# Designing a minibinder against Asl7176

A tyrosine sits at the end of a loop in Asl7176, a protein from Cyanophyceae, just ahead of a strand that begins with two acidic residues. An 82-residue minibinder is modelled against this site, with its third strand paired to that target strand.

Target sequence: MKVQFKIVVSSPPNEDNLNSLKSAASRLTNNRNSIKVKFKQEGKYYALITDFTMKNAAQYKVVDEIDKEFKFWISNFENYEDSIMSFPK

Starting binder: MDATAERIEAIVRERFEAKGWEVDVTVERASPDDPHRYVIEVPSVGIVDGVPIRRQSRLLVDTSDGPEAAVRAKLDSYPGLN

Computed backbone of the complex, before any changes:
Amino acid sequence: MKVQFKIVVSSPPNEDNLNSLKSAASRLTNNRNSIKVKFKQEGKYYALITDFTMKNAAQYKVVDEIDKEFKFWISNFENYEDSIMSFPK
Amino acid sequence: MDATAERIEAIVRERFEAKGWEVDVTVERASPDDPHRYVIEVPSVGIVDGVPIRRQSRLLVDTSDGPEAAVRAKLDSYPGLN
């Protein structure tokens, strides 16, 4: 199943932020070649977006695995504003 | 119960729900000793263009010059609410 995870921060992310996102995606994905990461400025905010695939399962289980992986990452960022988890077709 | 926190919660809930988010809003002071700063946690679920979406928003608001104005100013520029 396809997963997109977007993190919105109020200041420009650094290389460590990008590497942490890639590392989290690599631990979750069933295919490391599916991982795509991009940066995007959205008004006064900055978005880090990762797309990857996971093994098909009930959505609540997939959500729980993603939350566990990113909970620590999110809690360590003082500039954190928002995170958005979506399941593209 | 903090009346300012209740007011903030109502404004935040209204704005998220107006955009179609199903939300659970938690509002607390950032510190027991700070009468002006609030942390607002908004776990949300919704569907955008047929895609199921979960979001976790954390708003930090300084109410020194008025809680309603500060919250509305934050929300007016907040991602995905305009």
């Amino acid at each position: 199943m396809k997963v997109q995870f977007k993190i919105v921060v109020s200041s420009p992310p650094n290389e460590d932020n990008l590497n942490s996102l890639k590392s989290a995606a690599s631990r979750l994905t069933n295919n490391r070649n599916s991982i795509k990461v991009k940066f995007k400025q959205e008004g006064k905010y900055y978005a880090l977006i990762t797309d990857f695939t996971m093994k098909n399962a009930a959505q609540y289980k997939v959500v729980d695995e993603i939350d566990k992986e990113f909970k620590f990452w999110i809690s360590n960022f003082e500039n954190y504003e928002d995170s958005i988890m979506s399941f593209p077709k | 119960m903090d009346a300012t926190a209740e007011r903030i919660e109502a404004i935040v809930r209204e704005r998220f729900e107006a955009k179609g988010w199903e939300v659970d809003v938690t509002v607390e002071r950032a510190s027991p000793d700070d009468p002006h700063r609030y942390v607002i946690e908004v776990p949300s679920v919704g569907i955008v263009d047929g895609v199921p979406i979960r979001r976790q928003s954390r708003l930090l608001v300084d109410t020194s010059d008025g809680p309603e104005a500060a919250v509305r100013a934050k929300l007016d520029s907040y991602p995905g609410l305009n």

All structures and binding outcomes here come from computation, not from measurement. Each candidate adds mutations to the parent, meaning the best design so far. Mutations are always in the binder, and target residues are identified as such.

## 1. What does Q56G + P79M do?

Computed binding drops sharply, and no reliable complex emerges. In the parent, Q56 hydrogen-bonds through backbone atoms to target Y80 and S83, while loop residue P79 rests against target Y45. Glycine may loosen the pairing strand, though the loss of proline could also matter.

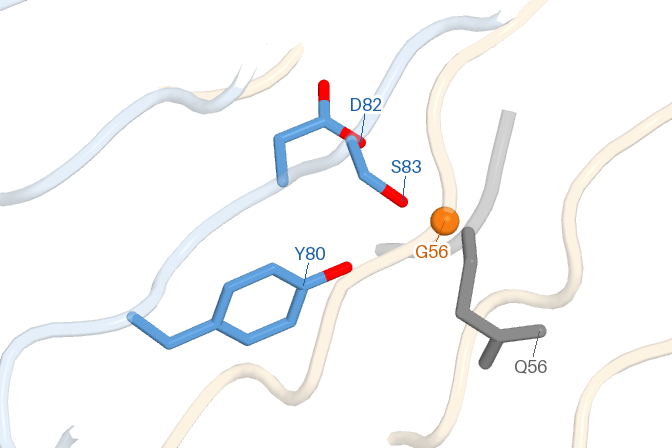
Q56G overlaid on the parent's pose near target Y80, D82 and S83, with the old side chain gray, the new one orange and target residues blue. The close-ups each come from a single predicted structure, whose polar contacts are dashed; only those that persist from model to model count as bonds in the text.

## 2. How does P52L + Y78A fare?

It comes out behind in the prediction. Strand position 52 shifts its contact from target F87 to Q59. In the loop, Y78 lies against target E81 and D82 and hydrogen-bonds to the E81 backbone, whereas alanine only grazes target Y45. Losing that large polar side chain is a plausible cost.

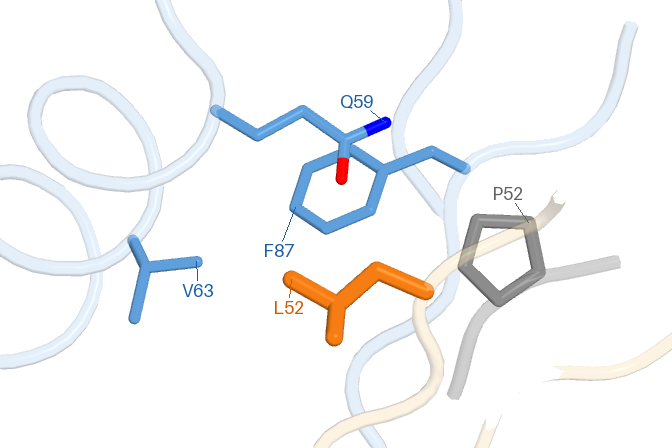
P52L with target Q59, V63 and F87.

## 3. What follows from E41F + Q56M?

The modelled interaction gets stronger, and this candidate becomes the parent. M56 keeps the backbone bonds and adds contact with target F70 and I74. On the second strand, F41 also reaches target I74, where glutamate had no steady partner. Both mutations bring nonpolar groups to a hydrophobic helix face, so either or both may help.

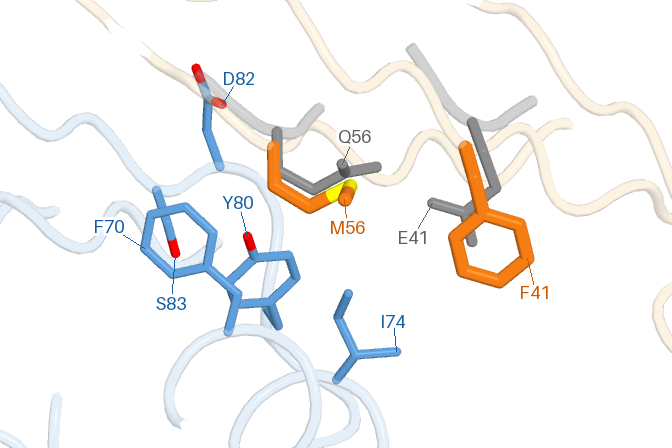
E41F + Q56M with target F70, I74 and Y80.

## 4. What about V51L + Y78R?

Computed binding goes up, so both mutations are carried forward. L51 settles against target F87, which valine only brushes in the parent. R78 keeps the bond to the target's E81 backbone, contacts target Y45 and forms salt bridges with target E81 and D82. A positive charge suits this acidic pair, and the gains apparently outweigh losses that include binder K74's salt bridge to target E81.

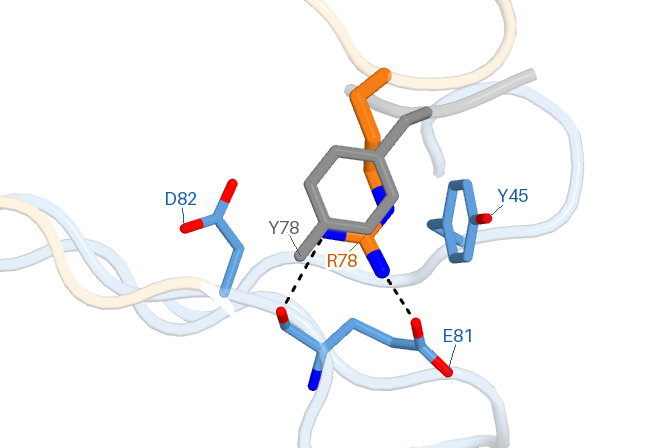
Y78R with target Y45, E81 and D82.

## 5. Where does M56P + R78Q lead?

The candidate falls far behind in the prediction, without a dependable pose. Proline lacks the backbone NH used in strand pairing, and neutral glutamine cannot reproduce R78's salt bridges. Either could account for the result.

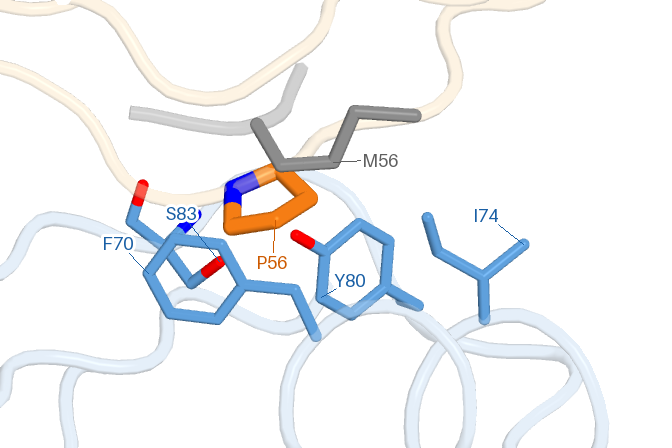
M56P overlaid on the parent's pose near target F70, I74, Y80 and S83.

## 6. What happens with M56F + S57I?

The modelled interaction gets much weaker. F56 retains methionine's contacts with target F70 and I74, along with the backbone bonds. Its strand neighbor I57 touches target D82 but loses serine's hydrogen bond to it. Placing a nonpolar group against a carboxylate may be costly, and the bulkier ring may contribute, since binder R54 loses contact with target F70.

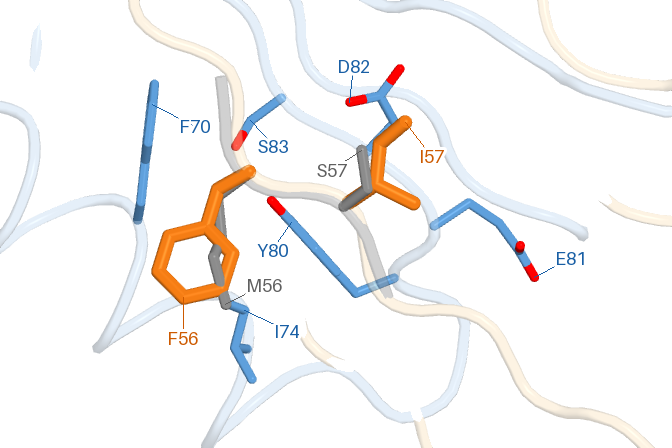
M56F + S57I with target F70, I74 and D82.

## 7. How does D49V + R78Y compare?

Computed binding goes down steeply, and the binder finds no convincing placement. Loop residue D49 only skims target K89 in the parent. Restoring tyrosine removes R78's charge, but earlier designs dock with Y78, so that alone does not explain the missing pose.

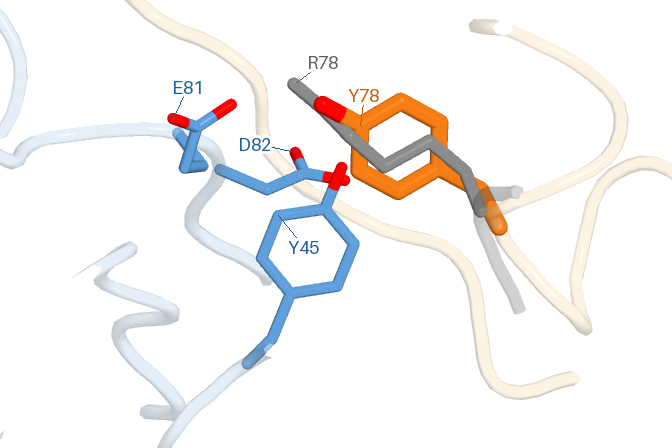
R78Y overlaid on the parent's pose near target Y45, E81 and D82.

## 8. What does M56T + R78L change?

This pair comes out far behind in the prediction. T56 preserves the backbone bonds but no longer reaches target F70 or I74. L78 touches target Y45 but gives up the bonds to target E81 and D82. Binder K74 regains its salt bridge to target E81, apparently too little compensation.

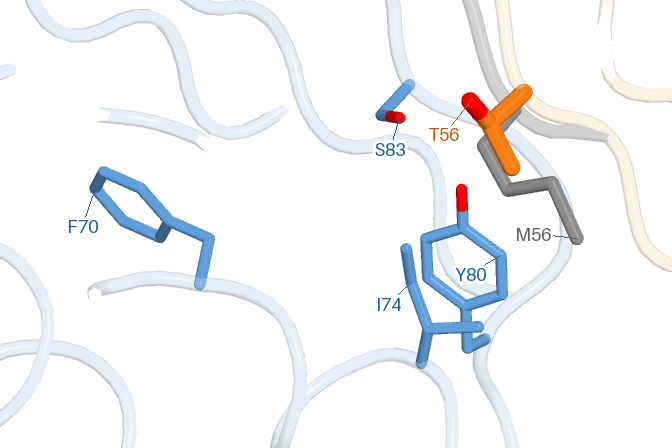
M56T with target F70, I74, Y80 and S83.

## 9. How does R55K + R58M turn out?

Predicted binding is much weaker, with no trustworthy complex. Both arginines sit on the pairing strand. R55 lies against target I84 and forms a salt bridge with target D82, while R58 hydrogen-bonds to the backbone of target I74, F77, E78 and Y80. Lysine keeps the charge at 55, but methionine's side chain cannot donate those hydrogen bonds, making it the likelier cause.

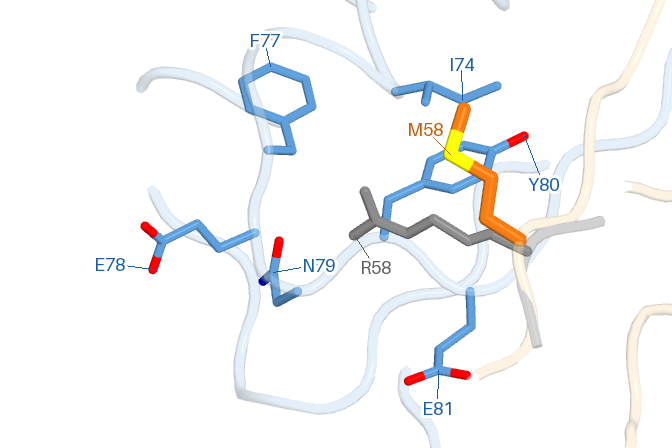
R58M overlaid on the parent's pose near target I74, F77, E78 and Y80.

## 10. And R55L + R58F?

Computed binding falls a long way, and the pose is uncertain. Leucine could still cover target I84, and phenylalanine target Y80. Neither can replace the arginines' polar bonds, which suggests that nonpolar bulk is not enough here.

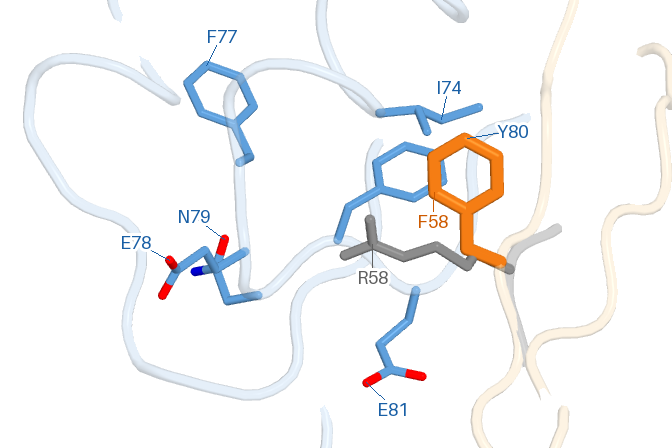
R58F overlaid on the parent's pose near target I74, F77, E78 and Y80.

## 11. What comes of P52S + I53L?

The modelled interaction weakens greatly and yields no reliable pose. In the parent, P52 only brushes target V63, M85 and F87, and I53 rests against target S86. These modest contacts do not explain the drop. Rigid proline and β-branched isoleucine may help shape the strand.

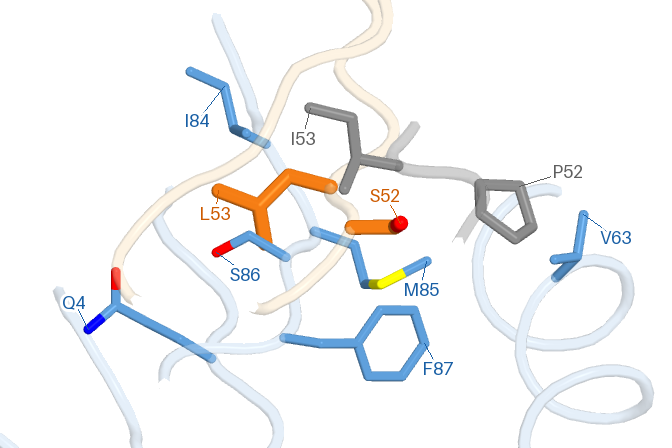
P52S + I53L overlaid on the parent's pose near target V63, M85, S86 and F87.

## 12. What is the effect of P52R + M56N?

Computed binding goes far down. R52 gains a hydrogen bond to target Q59 involving the backbone. The short, polar N56 keeps the strand pairing but leaves target F70 and I74, while binder L51 and R54 also lose nonpolar contacts. Thinner hydrophobic packing probably contributes.

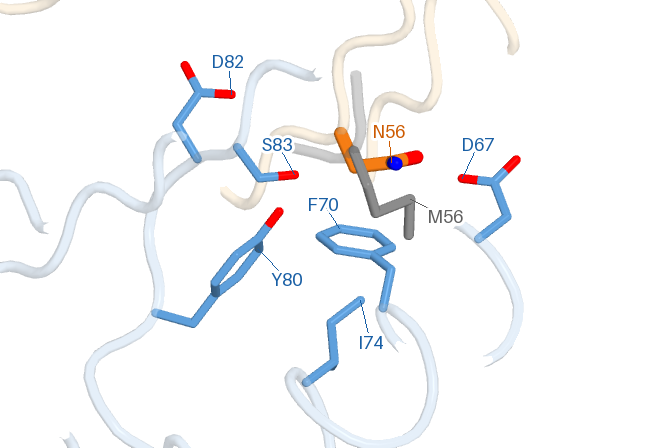
M56N with target F70, I74, Y80 and S83.

## 13. How does M56L + R78L do?

It lands far behind in the prediction, with no credible docking. Leucine at 78 cannot form salt bridges with target E81 and D82. At 56 it remains hydrophobic, though its branched shape may fit target F70 and I74 less well than flexible methionine. The two effects cannot be separated.

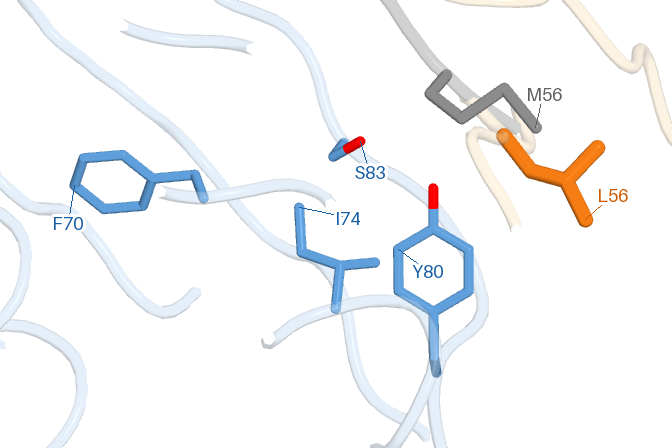
M56L overlaid on the parent's pose near target F70, I74, Y80 and S83.

## 14. What does F41E + R54M bring?

The modelled interaction becomes much weaker. On the pairing strand, M54 keeps arginine's contacts with target V63 and M85, but loses target F70 and the salt bridge to target D67. E41 gives up a light touch on target I74, and binder R58 loses some hydrogen bonds. The missing charge at 54 is a likely factor, though not an isolated one.

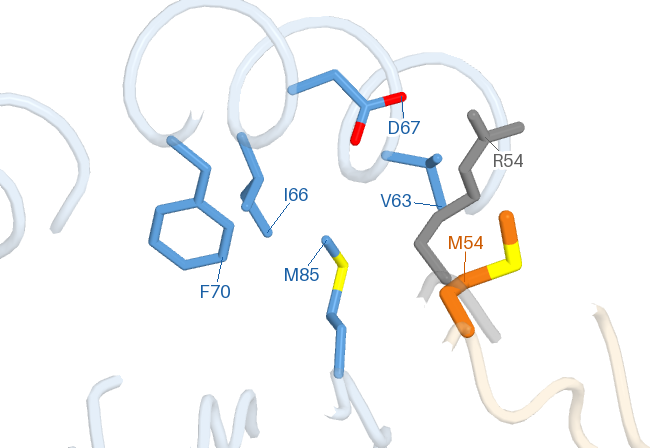
R54M with target V63, D67, F70 and M85.

## 15. What results from R55M + R78K?

Computed binding plunges, leaving no dependable pose. Methionine cannot maintain R55's salt bridge to target D82. Lysine keeps the charge at 78, but may not span target E81 and D82 as arginine's broad guanidinium group does.

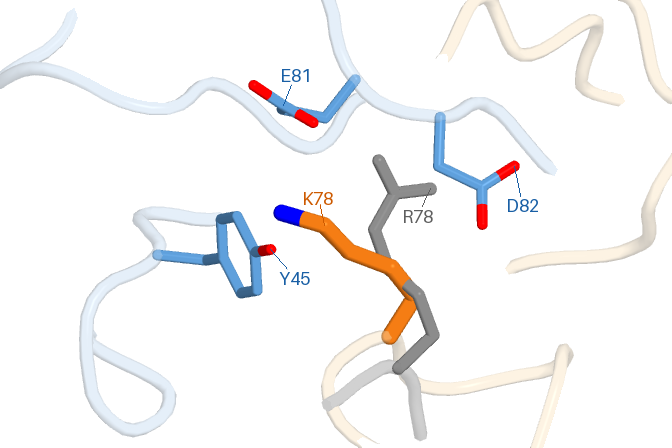
R78K overlaid on the parent's pose near target Y45, E81 and D82.

## 16. Where does F41L + R54K land?

It comes out ahead in the prediction and becomes the parent. K54 retains the salt bridge to target D67 and the contacts with target F70 and M85, while trading target V63 for I66. L41 grazes target I74 as phenylalanine does, and binder M56 gains contact with target Y80. The slimmer lysine may fit better, but the credit belongs to the pair.

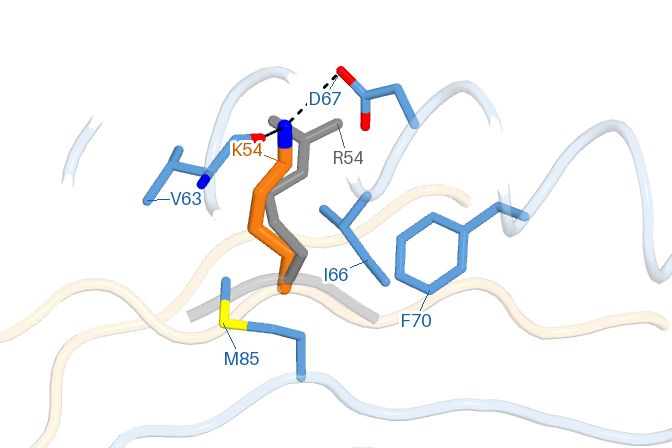
R54K with target V63, I66, D67, F70 and M85.

## 17. What happens with R58Q + R78E?

Predicted binding goes down heavily, and no reliable complex forms. Glutamine is shorter than R58 and has fewer hydrogen-bond donors for the backbone around target F77. Glutamate at 78 would put a negative charge beside target E81 and D82, probably turning attraction into repulsion.

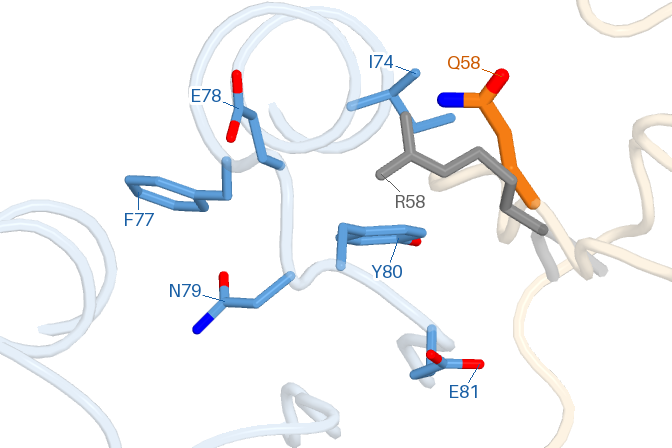
R58Q overlaid on the parent's pose near target I74, F77, E78 and Y80.

## What the target wants

Candidate 16 is the best overall, differing from the start by E41L + V51L + R54K + Q56M + Y78R. Its computed binding is far stronger than the starting design's, and its interface is predicted with confidence.

Final binder: MDATAERIEAIVRERFEAKGWEVDVTVERASPDDPHRYVILVPSVGIVDGLPIKRMSRLLVDTSDGPEAAVRAKLDSRPGLN

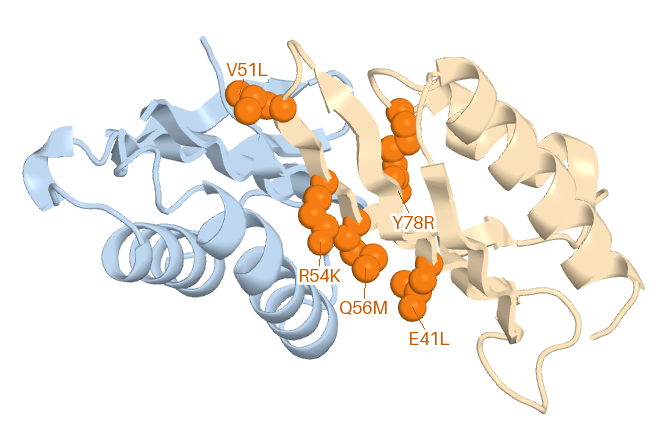
The final complex, with the target pale blue, the binder pale orange and side chains that differ from the start as orange spheres.

The predictions favor a binder strand whose positions 54, 56 and 58 pair with the backbone of target M85, S83 and E81. Along it, they favor lysine at 54 for target D67 and its hydrophobic neighbors, and methionine at 56 for target F70, I74 and Y80. Leucine at 51 covers target F87, P52 and I53 are best retained, and a nonpolar residue at 41 lies near target I74.

On the polar side, they favor R55, S57 and R78 around target D82, with R78 also engaging target E81 and Y45. R58 supplies hydrogen bonds to the backbone of the nearby target loop.

The predictions disfavor glycine, proline or short polar residues at 56, a nonpolar residue at 57, loss of the charge at 54, and replacement of the arginines at 55, 58 or 78. Because every candidate carries paired mutations, each of these single-position preferences remains an inference.